# A minibinder for a Mut7-C RNase domain

A tryptophan on a loop of the target, a Mut7-C RNase domain-containing protein from an unclassified Nitrospinota bacterium, meets both a helix and a strand of this 90-residue minibinder. Elsewhere the site mixes greasy patches with positively charged arginines and lysines. Every structure and binding effect described here comes from computer prediction, and none has been measured.

Target sequence: MKFIVDLTMGRLAKWLRIAGYDTVFYNSANLDKLIEIASKEGRMILTRNSGFIKKKKKTFEEKGIPFLLLTSDRVEDQLKGVAANFKLNLKGNPFTLCIDCNKPLVKISKEDVAGKVPEFVYQNYNEFVQCSNCKKIFWGGTHKERMEGIIKAVIEN

Starting binder: MSEEEEEEEEEEGMTEEEMEEQLKNLLEFLGKMNSIEDKIEFLEYIAEQGTVVMEFDGKLREFTLNKAILRFLIRALKEEEKEEEEEESQ

Co-folded model of the target and the binder:
Amino acid sequence: MKFIVDLTMGRLAKWLRIAGYDTVFYNSANLDKLIEIASKEGRMILTRNSGFIKKKKKTFEEKGIPFLLLTSDRVEDQLKGVAANFKLNLKGNPFTLCIDCNKPLVKISKEDVAGKVPEFVYQNYNEFVQCSNCKKIFWGGTHKERMEGIIKAVIEN
Amino acid sequence: MSEEEEEEEEEEGMTEEEMEEQLKNLLEFLGKMNSIEDKIEFLEYIAEQGTVVMEFDGKLREFTLNKAILRFLIRALKEEEKEEEEEESQ
């Protein structure tokens, strides 16, 4: 499932990418070009621009382009809205795509990370991934650590 | 057209609430570190990377704080480190 966002929603694109969803950030005001990309690449349009939706709804329907109008300016609420509307699993396998490059992340050994991340991060994290394009390194907990965090949050609520 | 005059505030369209949440999360993460040097190193890394997303306490956290805020925090920590060094040499 692939997305495209307009120029006001760059942070949403980053969060969708880290969650594993190929997302184009269209950093331009040319909305006809945005529609062209969405149609050609089979992307769902995410926007806060209600006027865009209102003016182009017929075009979306004719081209079979799915879309969602997001009303919140908080990225967490936007993510929840996208996940609910499109039935996404945001908790599956995070750190799948580079937040900047929209390209797959690959596992790298902890030995290869030495000296490339803050020492506290190196000492306290064991799983690292890297973008082969921009070399940005990401780190996260294991599946076990994520499950323990979820259980703790449920018990404390 | 992008706004060229947002360089003094924020760069990614964060709400004030989101900025406060990021700062709270950042201070909480720094609080797990035992040395001022580790805190400074992490803050310098965030400032260089622009955006960092990582798992902390089982939750994905974003750190895209304003560089001015980050520089302020780094300066404060460096002053604290300098004071500690002066006390140890007495």
């Amino acid at each position: 499932m692939k997305f495209i966002v307009d120029l006001t929603m760059g942070r949403l694109a980053k969060w969708l990418r880290i969650a594993g969803y190929d997302t184009v950030f269209y950093n331009s005001a040319n909305l006809d070009k945005l529609i062209e990309i969405a149609s050609k690449e089979g992307r769902m349009i995410l926007t806060r621009n209600s006027g865009f939706i209102k003016k182009k709804k017929k075009t979306f329907e004719e081209k079979g382009i799915p879309f969602l109008l997001l009303t919140s300016d908080r990225v967490e609420d936007q993510l929840k809205g996208v996940a609910a509307n499109f039935k996404l699993n945001l908790k599956g396998n995070p750190f799948t795509l580079c937040i900047d490059c929209n390209k797959p992340l690959v596992k790298i050994s902890k030995e290869d990370v030495a000296g490339k991340v803050p020492e506290f991060v190196y000492q306290n994290y064991n799983e690292f991934v890297q973008c082969s394009n921009c070399k940005k390194i990401f780190w996260g907990g294991t599946h076990k650590e994520r499950m323990e965090g979820i259980i703790k949050a449920v018990i404390e609520n | 057209m992008s706004e060229e005059e947002e360089e003094e505030e924020e760069e990614e369209g964060m709400t004030e609430e989101e900025m406060e949440e990021q700062l709270k999360n950042l201070l909480e993460f720094l609080g797990k570190m035992n040395s001022i040097e580790d805190k400074i190193e992490f803050l310098e890394y965030i400032a260089e990377q622009g955006t960092v997303v990582m798992e902390f306490d089982g939750k994905l956290r974003e750190f895209t704080l304003n560089k001015a805020i980050l520089r302020f925090l780094i300066r404060a920590l460096k002053e604290e480190e300098k004071e500690e060094e002066e006390e140890e040499s007495q």

Each mutant carries one mutation and is compared with the working design, the best sequence up to that point.

## Strand 2 and helix 2

The first mutant has aspartate in place of Glu62, a strand 2 residue that forms a salt bridge with the target's Arg11 and both hydrogen-bonds to and rests against its Trp15. Once aspartate is in the sequence, predicted affinity is lower. The salt bridge and packing survive, but the hydrogen bond goes and the binder shifts position. Aspartate, one carbon shorter, probably cannot reach both partners.

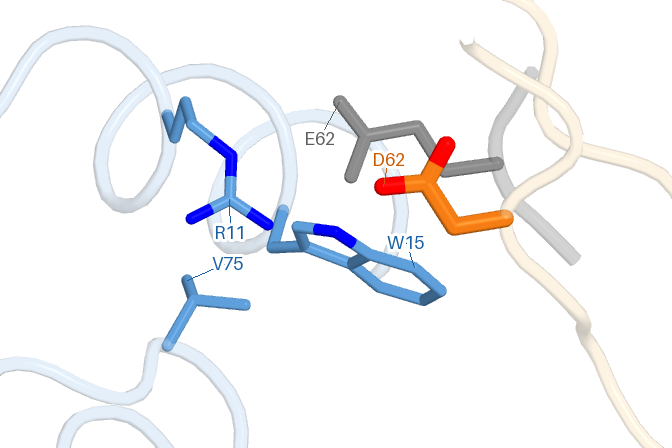
Aspartate in place of Glu62 near the target's Arg11, Trp15 and Val75, with the old side chain gray, the new one orange and target residues blue. Only one of the repeated predictions is pictured each time, with dashes for its possible hydrogen bonds; only those that persist from model to model count as bonds in the text.

Next comes aspartate in place of Glu41, which lies on helix 2, touching the target's Pro118 and hydrogen-bonding to the backbone of its Glu119. Put simply, the binder is expected to stick about as tightly as before. Aspartate keeps both interactions, so a shorter acid seems sufficient here. The working design retains glutamate.

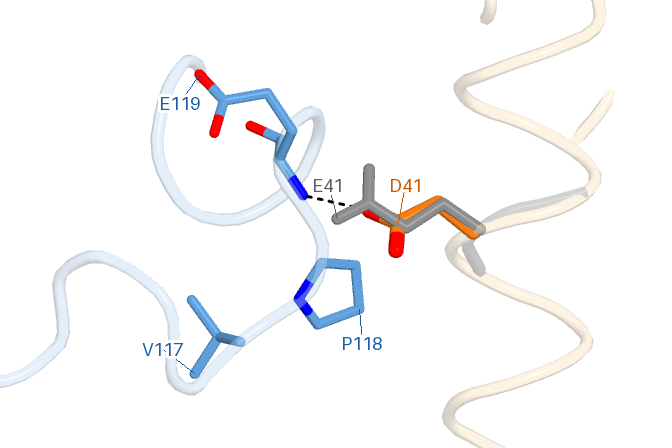
Aspartate in place of Glu41, with the target's Val117, Pro118 and Glu119.

The neighboring mutation puts isoleucine in place of Phe42, whose ring lies against the target's Pro118 and Val121. If isoleucine is introduced, binding is predicted to weaken. It still meets Pro118 but misses Val121, suggesting that a compact, branched side chain cannot cover this patch as the ring does.

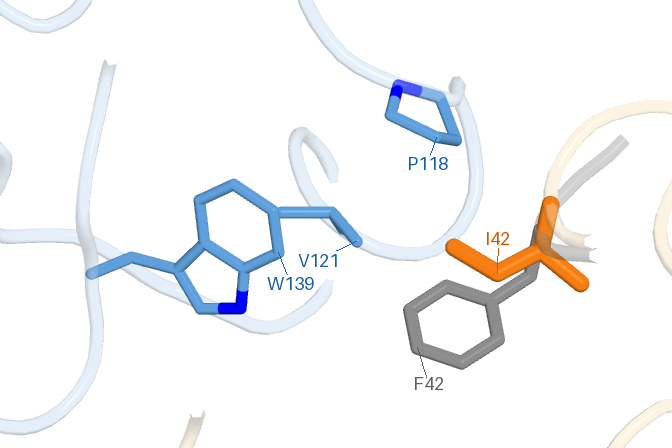
Isoleucine in place of Phe42, with the target's Pro118, Val121 and Trp139.

## The loops and the face of helix 2

Consider aspartate in place of Thr64, a binder loop residue with no lasting contact with the target. The computed binding call is a gain, and Asp64 joins the working design. It has no steady partner either, but the packing changes elsewhere: the binder's Tyr45, Thr51 and Val53 pick up the target's Val117, Lys14 and Phe95, respectively, while Gln49 and Val52 lose packing contacts. Longer-range attraction to the target's positive charges could contribute, though no direct contact explains the result.

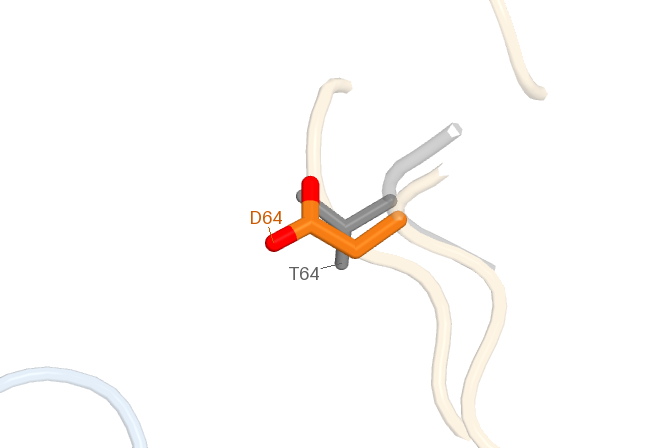
Aspartate in place of Thr64, with no target residue near enough to be shown.

Another mutant has serine in place of Thr51. This loop threonine hydrogen-bonds to the target's Lys14, nestles against Lys14 and Ile99, and uses its backbone to hydrogen-bond to Lys136. With serine, the modelled association seems to deteriorate. Only the backbone bond remains. Although serine also has a hydroxyl, threonine's methyl group probably supplies the packing and helps aim that hydroxyl at the lysine.

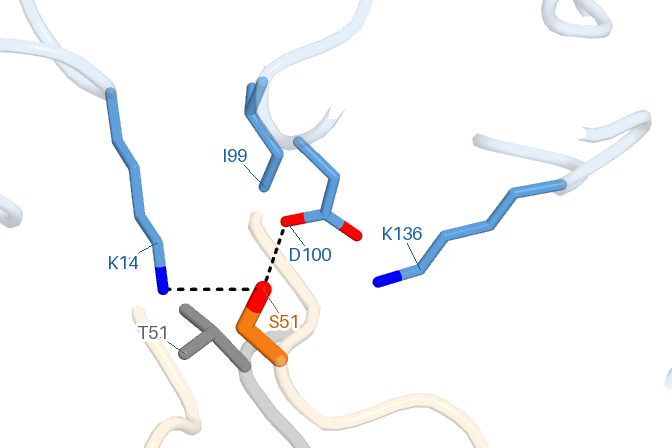
Serine in place of Thr51, with the target's Lys14, Ile99, Asp100 and Lys136.

Back on helix 2, lysine in place of Glu41 reverses the charge beside the target's Pro118 and the backbone of Glu119. Here the mutation lowers predicted binding. Lysine only grazes Pro118, and the hydrogen bond disappears. Both acids can accept a hydrogen bond from a backbone NH group, whereas lysine's amine cannot, which likely explains the difference.

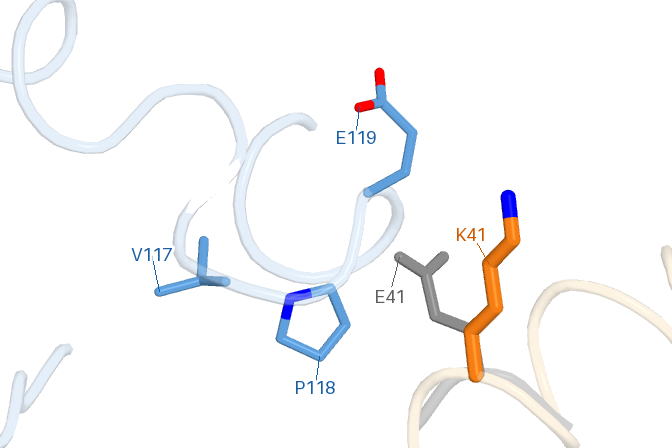
Lysine in place of Glu41, with the target's Val117, Pro118 and Glu119.

Near the binder's N-terminus comes aspartate in place of Gly13, a loop residue whose backbone hydrogen-bonds to the target's Arg11. Once aspartate is present, expected affinity is essentially unchanged. It keeps that bond, touches the target's Met9 and Arg11, and hydrogen-bonds to the backbone of Gly10 and Arg11. The cost of shedding water from the carboxylate may offset these additions. Glycine stays.

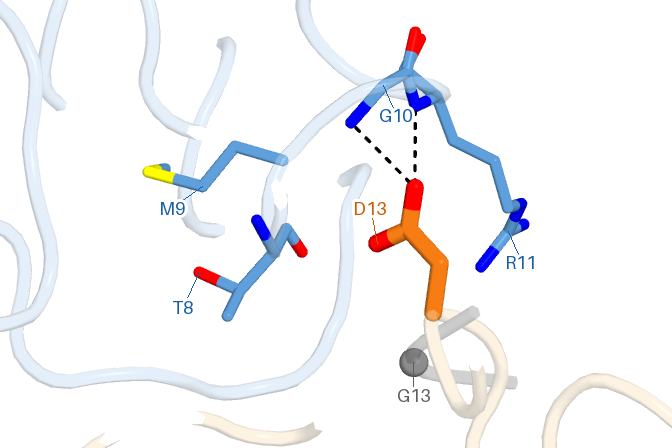
Aspartate in place of Gly13, with the target's Thr8, Met9, Gly10 and Arg11.

Next door is glutamine in place of Glu12, which only brushes the target's Arg11 in the working design. Put simply, the mutant is predicted to hold on about as well as before. Glutamine makes faint contact with the target's Thr8, Arg48 and Asp73. Neither residue settles against a partner, so this charge seems to matter little, and the mutation is not kept.

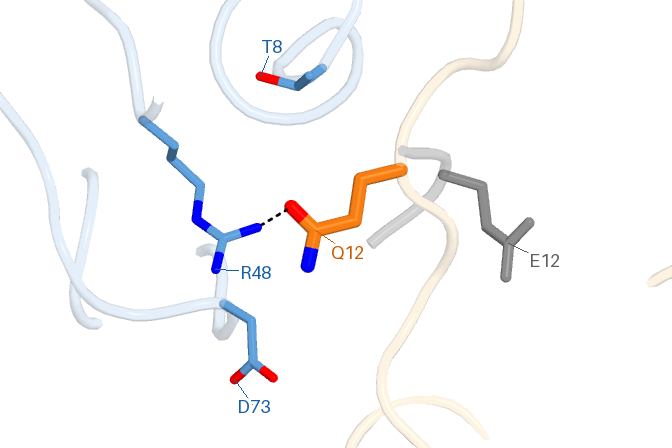
Glutamine in place of Glu12, with the target's Thr8, Arg48 and Asp73.

## Around the target's Trp139

The next mutant carries arginine in place of Tyr45, a helix 2 residue whose ring sits against the target's Val117, Pro118 and Trp139. If arginine is introduced, binding is predicted to weaken sharply. The complex can no longer be modelled with confidence, so arginine's contacts are unknown. A flexible, charged side chain is presumably a poor substitute for a flat ring on this nonpolar surface.

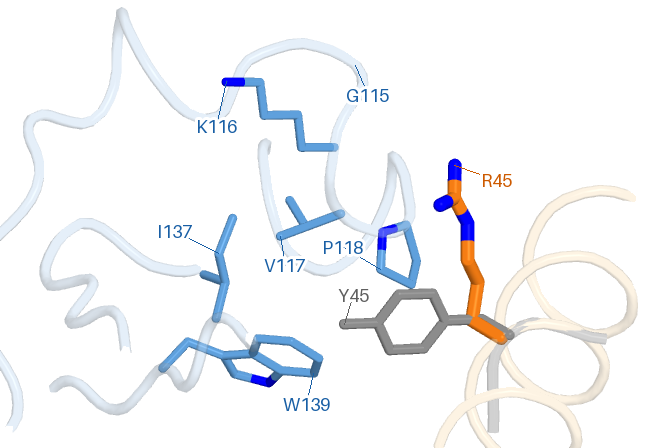
Arginine in place of Tyr45, with target residues including Val117, Pro118 and Trp139.

On strand 1 comes phenylalanine in place of Met54, which lies against the target's Tyr125 and Trp139. The predicted binding call is a gain, and Phe54 is carried forward alongside Asp64. The ring keeps both aromatic partners. Nearby, the binder's Val52 regains Trp139 and Glu55 forms a backbone-to-backbone hydrogen bond with the target's Gly140, although Val53 lets go of Phe95. A rigid ring of this size may fit better than methionine and seat the strand more closely.

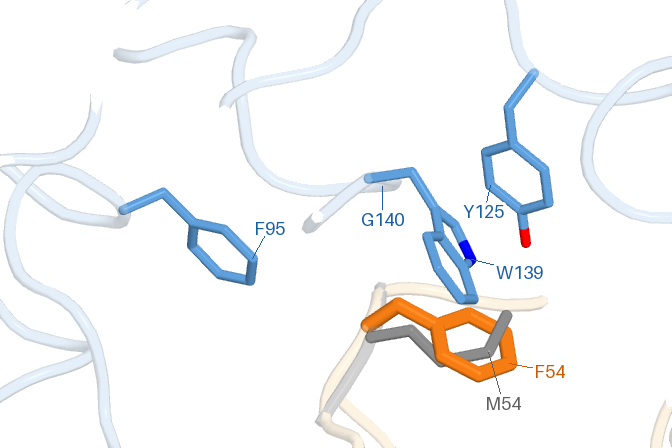
Phenylalanine in place of Met54, with the target's Phe95, Tyr125, Trp139 and Gly140.

Tryptophan in place of Phe54 enlarges the ring that meets the target's Tyr125 and Trp139. With this mutation, the computed association seems to deteriorate greatly. Tryptophan touches Trp139 but loses Tyr125. The binder's Glu55 also gives up its backbone bond to Gly140 and its contact with Met147, and Leu60 parts from the target's Phe95. The double ring is probably too bulky to let the strand lie in place.

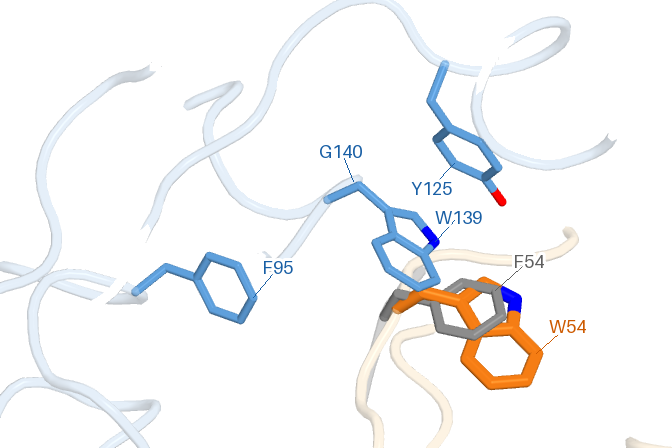
Tryptophan in place of Phe54, with the target's Phe95, Tyr125, Trp139 and Gly140.

## The strands and their surroundings

Strand 2 now receives threonine in place of Leu60, which tucks against the target's Trp15, Phe95 and Met147. Here the mutation lowers predicted binding by a large margin. Threonine reaches only Trp15, and the binder's Glu55 loses its salt bridge to the target's Arg146 and its packing with Met147 and Ile150. A short, polar side chain likely leaves this greasy hollow underfilled and loosens the adjacent strand.

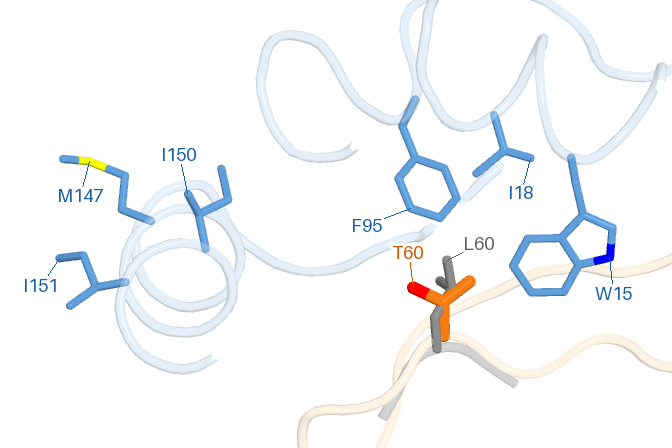
Threonine in place of Leu60, with target residues including Trp15, Phe95 and Met147.

Returning to helix 2, a mutant has leucine in place of Phe42, the ring spanning the target's Pro118 and Val121. Once leucine is in the sequence, modelled affinity is lower. Like isoleucine, it keeps Pro118 and loses Val121, and the binder's residue 54 again separates from the target's Tyr125. A new salt bridge from Asp64 to the target's Lys14 does not make up the difference. Both mutants suggest that this position needs the ring's reach as well as its greasiness.

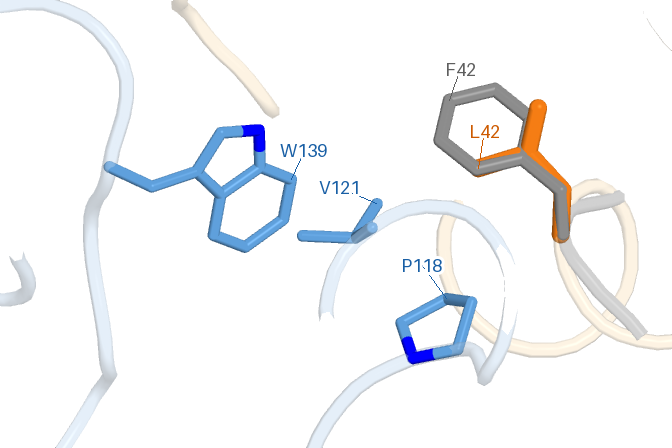
Leucine in place of Phe42, with the target's Pro118, Val121 and Trp139.

Aspartate in place of Gly13 returns, now with Phe54 present. The glycine still hydrogen-bonds through its backbone to the target's Arg11. Put simply, the predicted grip is much the same. Aspartate retains that bond, rests on Arg11 and hydrogen-bonds to its backbone. As before, extra contacts in this loop bring no clear benefit, and glycine remains.

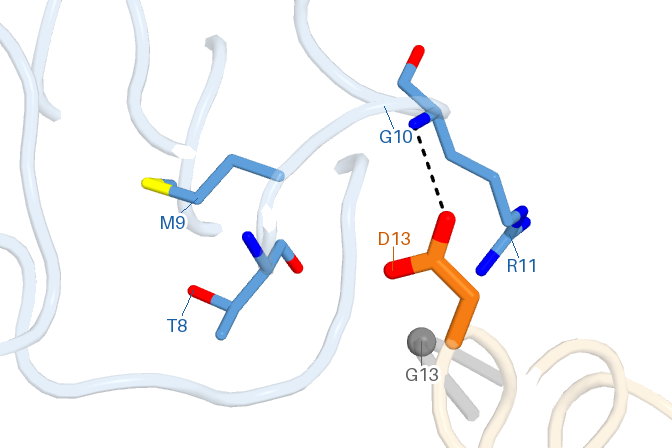
Aspartate in place of Gly13 in the Phe54 design, with the target's Thr8, Met9, Gly10 and Arg11.

Leucine in place of Glu62 removes the acid that pairs with the target's Arg11 and hydrogen-bonds to its Trp15. If leucine is introduced, binding is expected to weaken greatly. It rests on Trp15 but can make neither polar interaction, and strand 1 loses contacts with the target's Tyr125, Trp139 and Gly140. Aspartate kept the salt bridge and suffered a milder predicted loss, suggesting that charge and length both count.

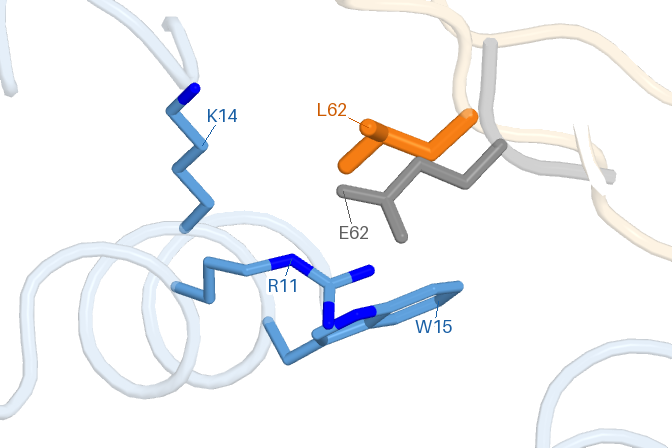
Leucine in place of Glu62, with the target's Arg11, Lys14 and Trp15.

Tyrosine in place of Phe54 adds a hydroxyl to the ring beside the target's Tyr125 and Trp139. The computed binding call is a large loss. Tyrosine keeps only Trp139, while the binder's Glu55 loses its backbone bond to Gly140 and its packing with Met147 and Ile150. There may be no room for the hydroxyl, or no partner to compensate for burying it.

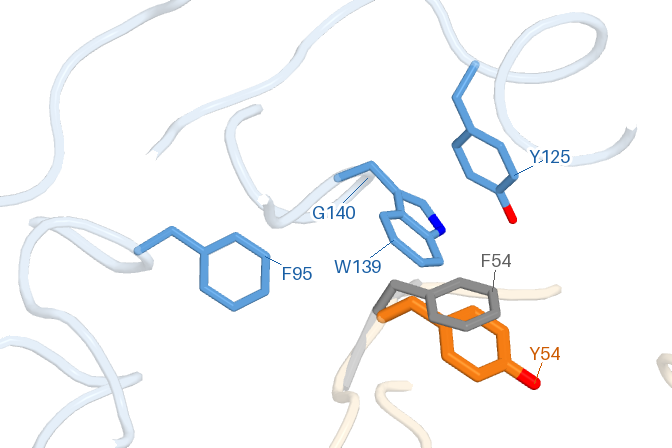
Tyrosine in place of Phe54, with the target's Phe95, Tyr125, Trp139 and Gly140.

Between the binder's strands comes aspartate in place of Gly58, which only skims the target's Arg146 and Ile150. With aspartate, the predicted association seems to hold. A salt bridge to Arg146 appears, but the binder's Glu55 already pairs with that arginine, so another acid may add little. The working design keeps glycine.

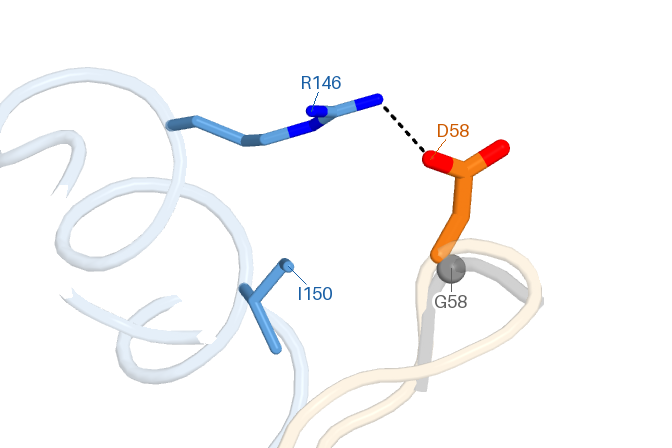
Aspartate in place of Gly58, with the target's Arg146 and Ile150.

Serine in place of Phe54 puts a small polar group where the ring meets the target's Tyr125 and Trp139. Here the mutation lowers predicted binding steeply. Serine touches Trp139 and hydrogen-bonds to its backbone, but Tyr125 is lost, as is the backbone bond from the binder's Glu55 to Gly140. The new hydrogen bond apparently cannot replace the ring's packing. Serine, tyrosine and tryptophan all lose Tyr125, pointing to a space selective for both size and nonpolar character.

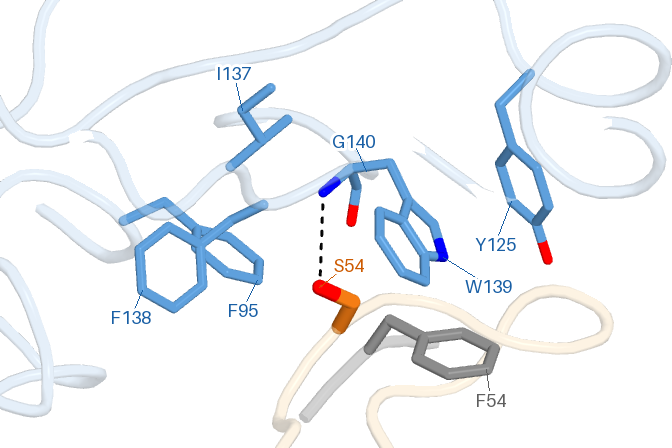
Serine in place of Phe54, with target residues including Phe95, Tyr125, Trp139 and Gly140.

## What the target wants

The best design has aspartate in place of Thr64 and phenylalanine in place of Met54. It is predicted to bind far better than the starting binder, with a confidently modelled interface.

Final binder: MSEEEEEEEEEEGMTEEEMEEQLKNLLEFLGKMNSIEDKIEFLEYIAEQGTVVFEFDGKLREFDLNKAILRFLIRALKEEEKEEEEEESQ

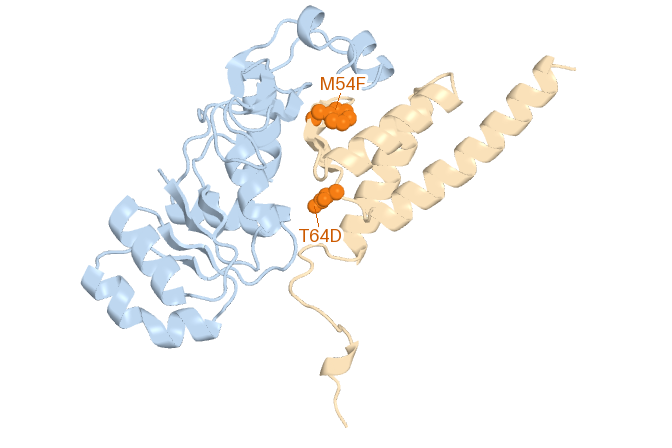
The final complex, with the target pale blue, the binder pale orange and the side chains that differ from the start as orange spheres.

The predictions favor well-fitted hydrophobic side chains at the center: the binder's Phe42 over the target's Pro118 and Val121, Tyr45 over Val117, Pro118 and Trp139, Phe54 against Tyr125 and Trp139, and Leu60 against Trp15, Phe95 and Met147. They disfavor smaller aliphatic residues at 42, arginine at 45, threonine at 60, and bulkier or more polar replacements at 54.

Around that core, they favor the binder's Glu62 for reaching both Arg11 and Trp15 on the target, Thr51 for combining packing with a hydrogen bond to Lys14, and either acid, rather than lysine, at 41. Asp64 is favored without a steady contact of its own. The binder's Glu17, Glu18, Glu21 and Glu55 also pair with target arginines, though none was mutated. Changes at 12, 13 and 58 make little predicted difference even when they add contacts, so the predictions put a snug fit in the core, with strand 1 seated against the target's Gly140, ahead of extra polar bonds at the rim.